The starting design is a 73-residue minibinder that lays two helices against its target, a DNA-binding protein from Enterobacterales (possibly a single domain of it).

Target sequence: MSEVMMMIVSPGKWVSEEQLIALKGIKKGTLKKAREKSFLEGKEYKHVSFDGQPWDNSPCFYNLDEIDRWIERQASAKPRRQFA

Starting design: SPAESRAALRRLERAYAAFMRFISDVLRENLEDAERQSPEAGRLVLKSNRPYERYMRDARRYVERMRRAVAAQ

Structure prediction before any mutation:
């Protein structure tokens, strides 16, 4: 009972994917790649469903604090290569 | 069996309660924050919340159907 009532996610403010894109200007495709390569479900993002058995197309929410930390950890941009 | 159905329903109801609490809190907090910024931001957030509100309504209807089905056994 209590474990279900206390969702296993990072503390802080959570926003919908649409809100995150609007707030941070991150493309949906970039978020998808980050979920696959960098993010940990329950930390930066969480798919949720009413039956507790989410699929990868279930609603996705993001933790703003963890996203900000991820942005801060990005390396400085490298110059683009310009060759044929 | 009726006992297996009731147990499955209890598990569904626990997951549903956690889901509804999470989504409701997130949608409310996002709207309140937007409204503090401006009426326009509030309207945008209300619009973006609609798909989630529909999902919540569909989930409620599904759980209600399952309750009735189990009660009819």

Helix 1 supplies most of the interface. Its Leu12, Ala15 and Tyr16 meet a target loop at Phe50 and Asp51, while Phe19, Phe22, Ile23 and Val26 cover a largely nonpolar surface that includes target Met7, Trp14, Val48 and Phe61. Farther along, Asn30 hydrogen-bonds to the backbone of target Trp14, and Asp33 forms a salt bridge with target Lys13. From helix 2, Tyr52 and Tyr55 lie against target Pro59 and its surroundings, and Ala59 and Tyr62 meet target Phe50.

All structures and outcomes here are computed, so better and worse refer to predicted interfaces, not measured affinities. Each design is compared with the parent sequence, meaning the best one so far.

Per the model, Ala15→Ile probably lowers affinity for the target. Alanine rests against target Asp51. Isoleucine keeps that contact and reaches target Met6, but binder Phe22 loses touch with target Met7. A larger, branched side chain may disturb how helix 1 settles against the loop. Ala15 stays.

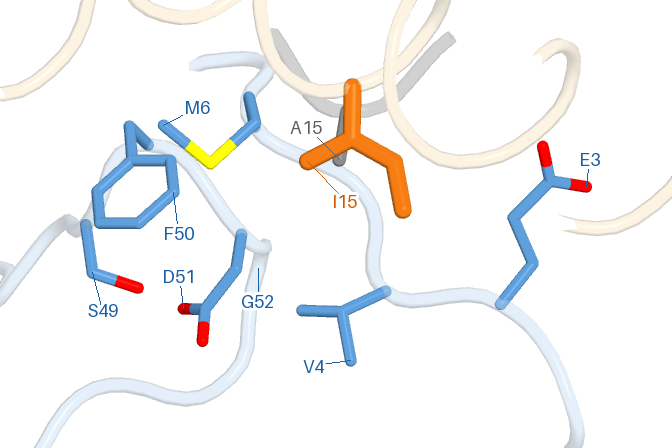
Ala15→Ile, with the old side chain in gray, the new one in orange, and target residues including Met6 and Asp51 in blue. In every panel, a dashed line is a polar contact in that particular model; the text follows the consensus of the predictions, so the two can differ.

The next design examines Ile23→Met. Predicted binding is enhanced by it. Both side chains lie against Phe61, on a target strand, and neighbouring binder Phe22 gains a contact with target Val9. Methionine is unbranched and flexible, so it may adapt better to the aromatic ring. This design becomes the parent sequence.

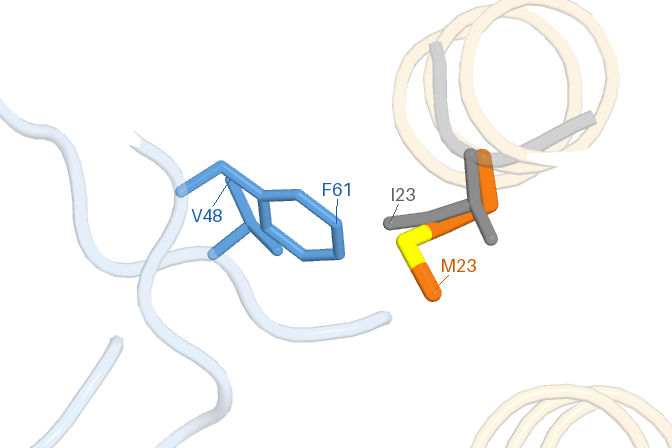
Ile23→Met beside target Val48 and Phe61.

Tyr16→His and Glu29→Lys, both in helix 1, together strengthen predicted binding. Position 16 keeps its backbone-to-backbone hydrogen bond with target Phe50. Glu29 touched target Lys13, whereas Lys29 has no lasting partner. Binder Phe22 also gives up target Val9, and binder Asn30 gives up target Val15. These contacts do not explain the gain, and neither substitution can be credited alone. Both are carried forward.

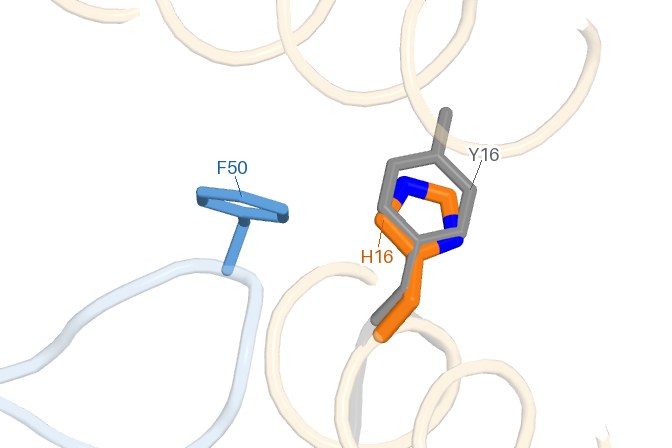
Tyr16→His next to target Phe50.

The model suggests that His16→Asn with Tyr55→Phe sharply lowers affinity. The backbone bond at position 16 survives. In the parent sequence, Tyr55 contacts target Ser49, Phe50 and Pro59 and hydrogen-bonds to the Phe50 backbone; phenylalanine retains only Pro59. The missing hydroxyl plausibly loosens helix 2 from this loop, although Asn16 may share the cost. Neither substitution is kept.

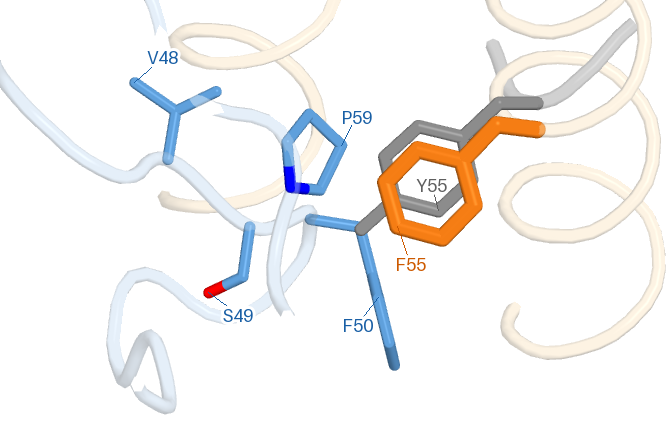
Tyr55→Phe near target Ser49, Phe50 and Pro59.

Now consider His16→Phe with Tyr55→Arg. Modelled binding is diminished, and the parent sequence stands. Phe16 preserves the backbone bond to target Phe50, while Arg55 holds only target Pro59. Arginine can donate hydrogen bonds, yet here it replaces neither the tyrosine's bond nor its packing against target Ser49 and Phe50. The site may need a donor held in place by a rigid ring.

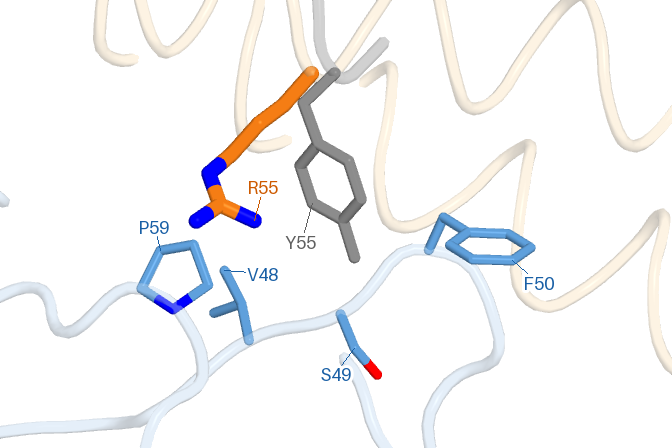
Tyr55→Arg with target Val48, Ser49, Phe50 and Pro59.

Ala15→Arg in the binder weakens predicted binding. The long side chain keeps target Asp51 and adds target Glu3 and Gly52. A positive charge near two acidic residues looks attractive, but no salt bridge appears. As with isoleucine, touching more of the target brings no benefit, perhaps because there is little room for bulk. Alanine is retained.

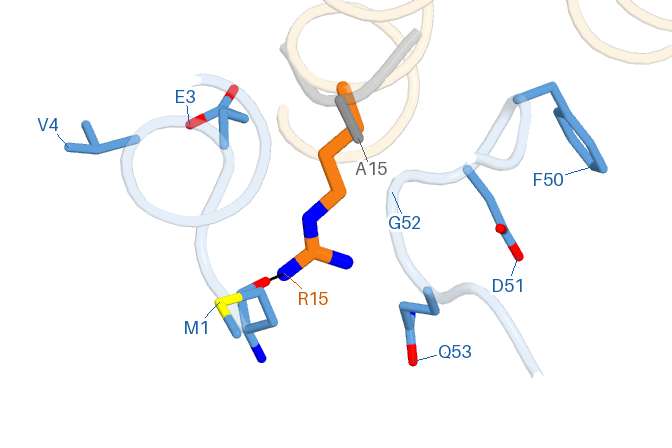
Ala15→Arg among target Glu3, Asp51 and Gly52.

According to the model, Ala18→Pro with Phe22→Met probably causes a large loss of affinity. In the parent sequence, Ala18 touches target Met7, and Phe22 sits among target Met7, Trp14, Val48 and Phe61. The new design cannot be placed reliably on the target, so its contacts are unknown. Proline lacks the amide hydrogen that a helix uses and may distort helix 1, while methionine may fill the aromatic ring's space poorly. Both are set aside.

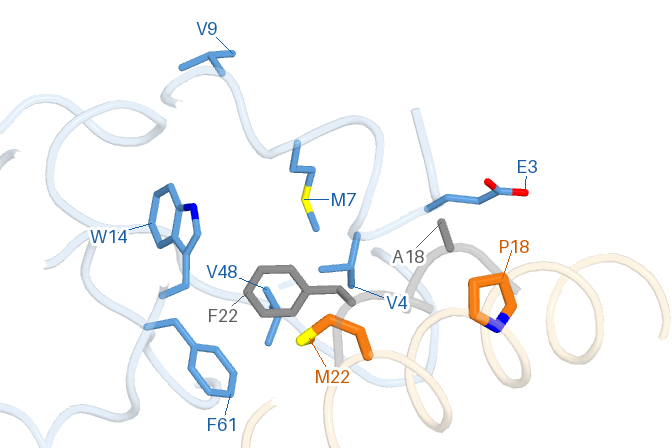
Ala18→Pro and Phe22→Met, shown with target Met7, Trp14, Val48 and Phe61.

Here Ala15→Asn and Phe19→Trp are examined together. Predicted binding is greatly diminished. Asn15 adds a hydrogen bond to the backbone of target Asp51 and a contact with target Gly52, and Trp19 keeps the phenylalanine's partners, target Val48, Ser49 and Phe50. Binder His16 now leans on Phe50 too. Farther along, however, binder Asn30 loses its hydrogen bonds to target Trp14 and Gln19. Extra bulk at one end of the helix may shift the other, and the pair is not kept.

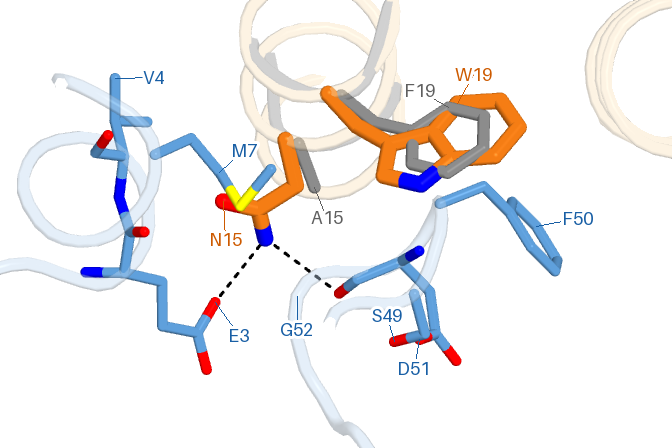
Ala15→Asn and Phe19→Trp along the target loop from Ser49 to Gly52.

Leu12→Phe and Ala15→Ser in the binder weaken computed binding severely, leaving the parent sequence in place. Phe12 meets target Phe50 and Asp51 as leucine did, but Ser15 only grazes the loop on which alanine rested. Binder His16 still bonds to the backbone of target Phe50, though no longer through its own backbone. This suggests that the loop sits differently against the helix, through either substitution or both.

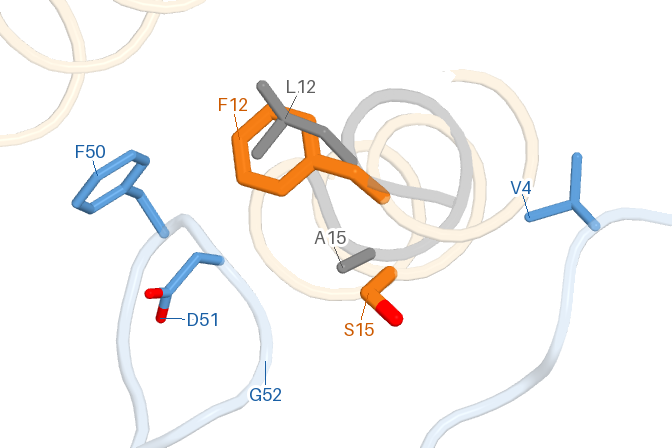
Leu12→Phe and Ala15→Ser facing target Phe50, Asp51 and Gly52.

Per the model, Arg11→Asn with Phe22→Ser probably lowers affinity a great deal. Asn11 gives up the arginine's salt bridge to target Glu3. Ser22 loses all the ring's nonpolar partners and merely brushes target Met5, and binder Val26 leaves target Trp14. Helix 2 picks up contacts with target Gln19, Ala22 and Cys60, but these do not compensate. A small polar residue likely leaves the hydrophobic patch poorly covered, though the two substitutions are not separated. Neither goes forward.

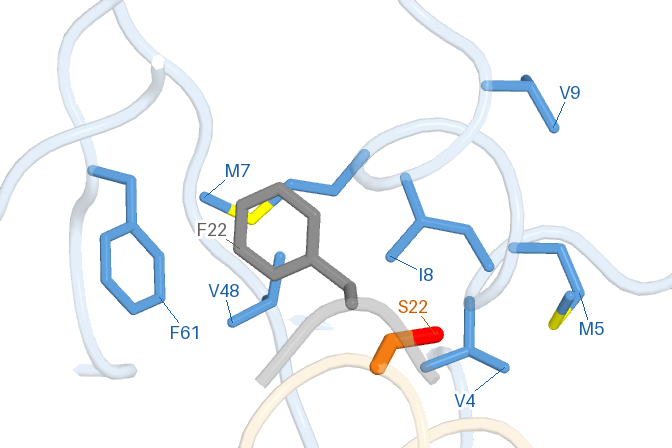
Phe22→Ser with target Met5, Met7, Val48 and Phe61.

The next design combines Asn30→Gln and Val45→Thr. Modelled binding is enhanced. Asn30 hydrogen-bonded to target Gln19 and the Trp14 backbone. Glutamine, one methylene longer, bonds instead to the backbone and side chain of target Ser16 while still touching Gln19. On helix 2, Val45 hardly reached target Gln19, whereas the similarly shaped threonine hydrogen-bonds to it. Relative to the parent sequence, binder Val26 also gains contact with target Val15, and binder Tyr52 with target Glu18. The pair appears to suit this polar patch, and both are carried forward.

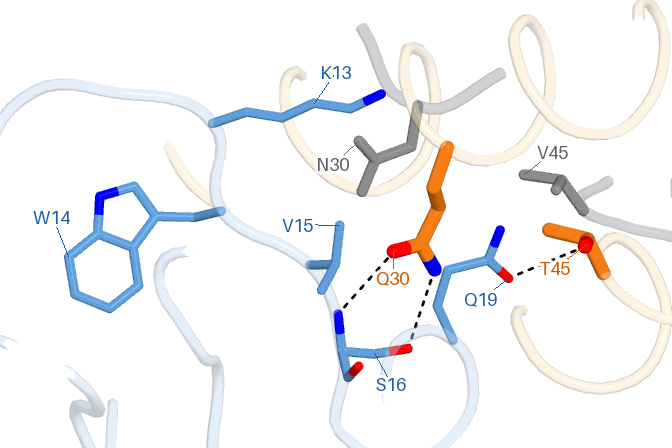
Asn30→Gln and Val45→Thr around target Trp14, Ser16 and Gln19.

His16→Phe and Ser48→Asn in the binder leave predicted binding about as it is. The backbone bond from position 16 to target Phe50 persists, as it does with tyrosine and asparagine, which makes sense for a bond that uses no side-chain atoms. Asn48, on helix 2, touches target Glu18 where serine had no consistent partner, but no net benefit follows. The parent sequence is retained.

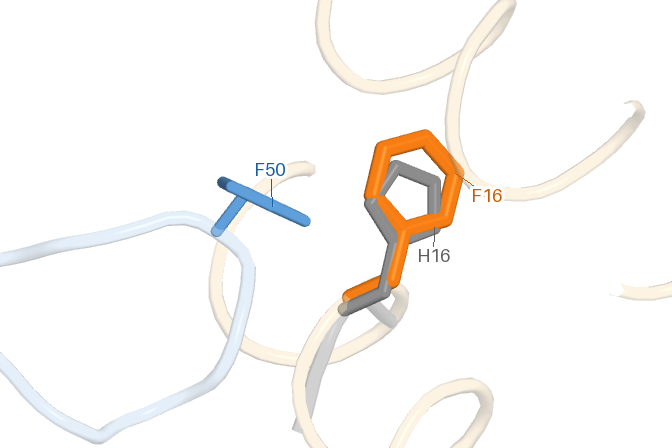
His16→Phe beside target Phe50.

The model indicates that Ala15→Leu probably lowers affinity. Leucine contacts target Asp51, just as alanine does, and gains nothing else. Because leucine is comfortable in helices, poor helix formation is an unlikely cause. Size is the simpler inference, since isoleucine, arginine and leucine each fare worse as single substitutions. Ala15 remains.

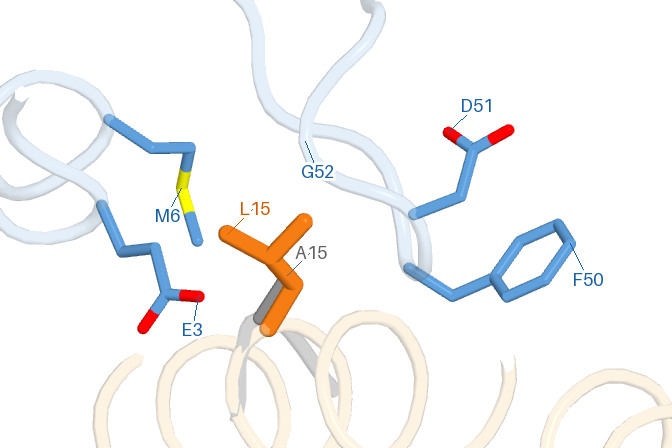
Ala15→Leu near target Phe50, Asp51 and Gly52.

Here Arg14→Met and Asp33→Arg are examined. Computed binding is essentially unaffected. Met14 drops the salt bridge to target Glu3, and Arg33 trades the salt bridge with target Lys13 for a contact between like charges. Ion pairs at the rim of an interface often contribute little because water competes for them, which may be why the design tolerates this. The parent sequence stays.

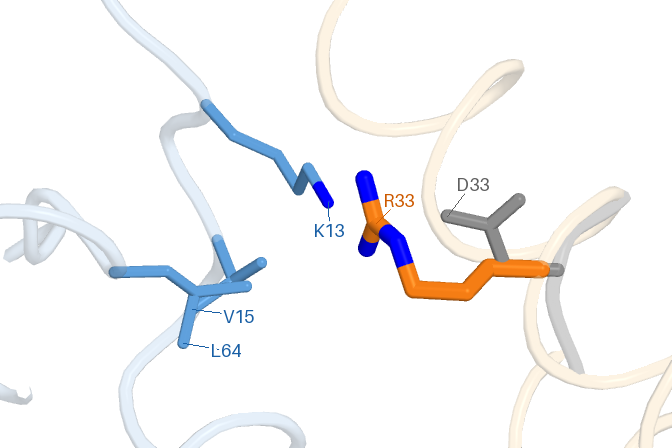
Asp33→Arg with target Lys13, Val15 and Leu64.

By the model's estimate, Tyr52→Ala with Tyr55→Ile lowers affinity steeply. In the parent sequence, Tyr52 lies against target Ser16, Glu18, Pro59 and Phe61 and hydrogen-bonds to Glu18, while Tyr55 holds target Ser49, Phe50 and Pro59. Without them, no trustworthy arrangement of the complex emerges. Neither replacement offers a ring or a hydroxyl, so helix 2 presumably loses its main anchorage. Both tyrosines are kept.

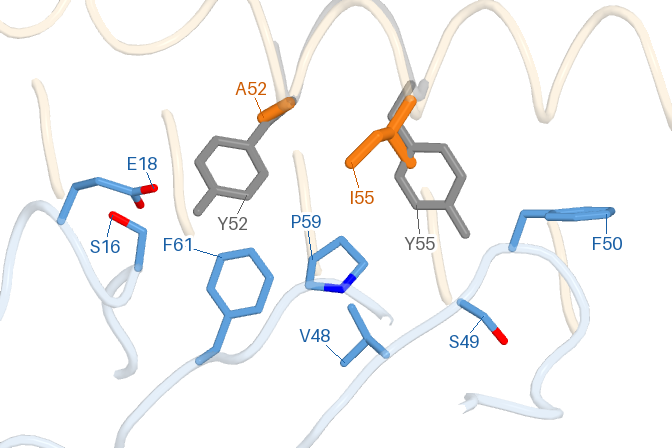
Tyr52→Ala and Tyr55→Ile, laid onto the earlier design's pose, with target Glu18, Phe50, Pro59 and Phe61.

Arg11→Tyr and Phe19→Ile in the binder greatly weaken predicted binding and are not adopted. Arg11 has no stable contact in this parent sequence, and Tyr11 only skims target Asp51 and Gln53. Ile19 keeps target Val48, Ser49 and Phe50 and adds Met7, while binder Met20 and Met23 gain target Phe50 and Val48, respectively. The contacts do not account for the loss. A flat ring may fit position 19 better than a branched chain, but Tyr11 could also be responsible.

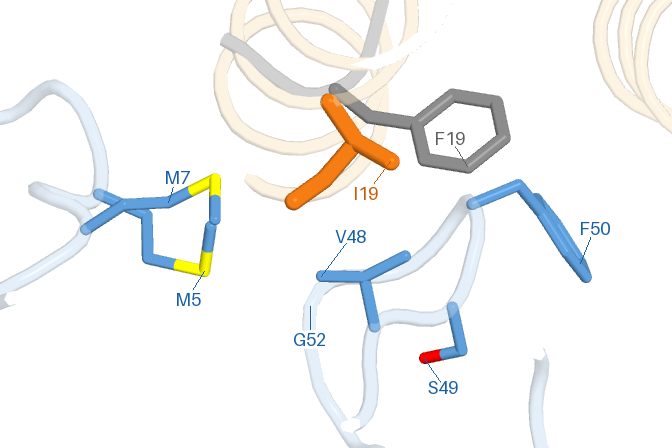
Phe19→Ile against target Met7, Val48, Ser49 and Phe50.

The best design overall carries Tyr16→His, Ile23→Met, Glu29→Lys, Asn30→Gln and Val45→Thr. It is predicted to bind far better than the starting design, and its interface is modelled with confidence.

Final design: SPAESRAALRRLERAHAAFMRFMSDVLRKQLEDAERQSPEAGRLTLKSNRPYERYMRDARRYVERMRRAVAAQ

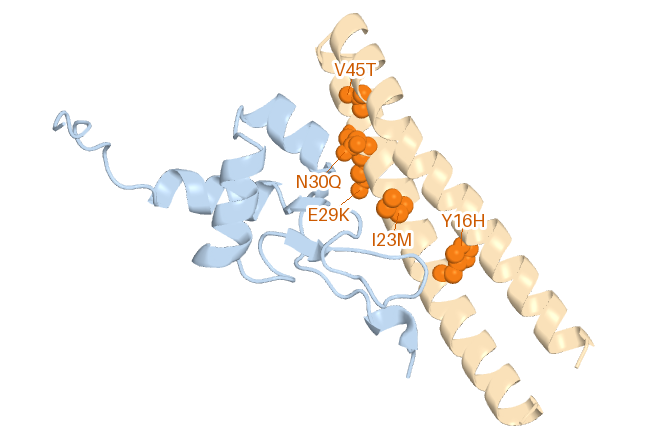
The final complex, with the target in pale blue, the binder in pale orange, and side chains that differ from the start as orange spheres.

Against this target, the predictions favor a nonpolar stripe on helix 1: Phe19 along target Val48 to Phe50, Phe22 among target Met7, Trp14, Val48 and Phe61, and Met23 and Val26 on target Phe61. At the target's Phe50 loop, they favor Leu12, a small alanine at position 15, and a backbone hydrogen bond from position 16, which several side chains allow. On helix 2, they favor tyrosines at 52 and 55, each providing both packing and a hydrogen bond. Target Ser16 and Gln19 appear best served by neutral polar partners, here Gln30 with Thr45, whereas the salt bridges from binder positions 14 and 33 seem dispensable.

Only the preferences at positions 15 and 23 rest on single substitutions, so the others are less certain. With that caution, the predictions favor avoiding bulk at position 15, proline within helix 1, replacement of the phenylalanines at 19 and 22, and loss of the tyrosines at 52 and 55.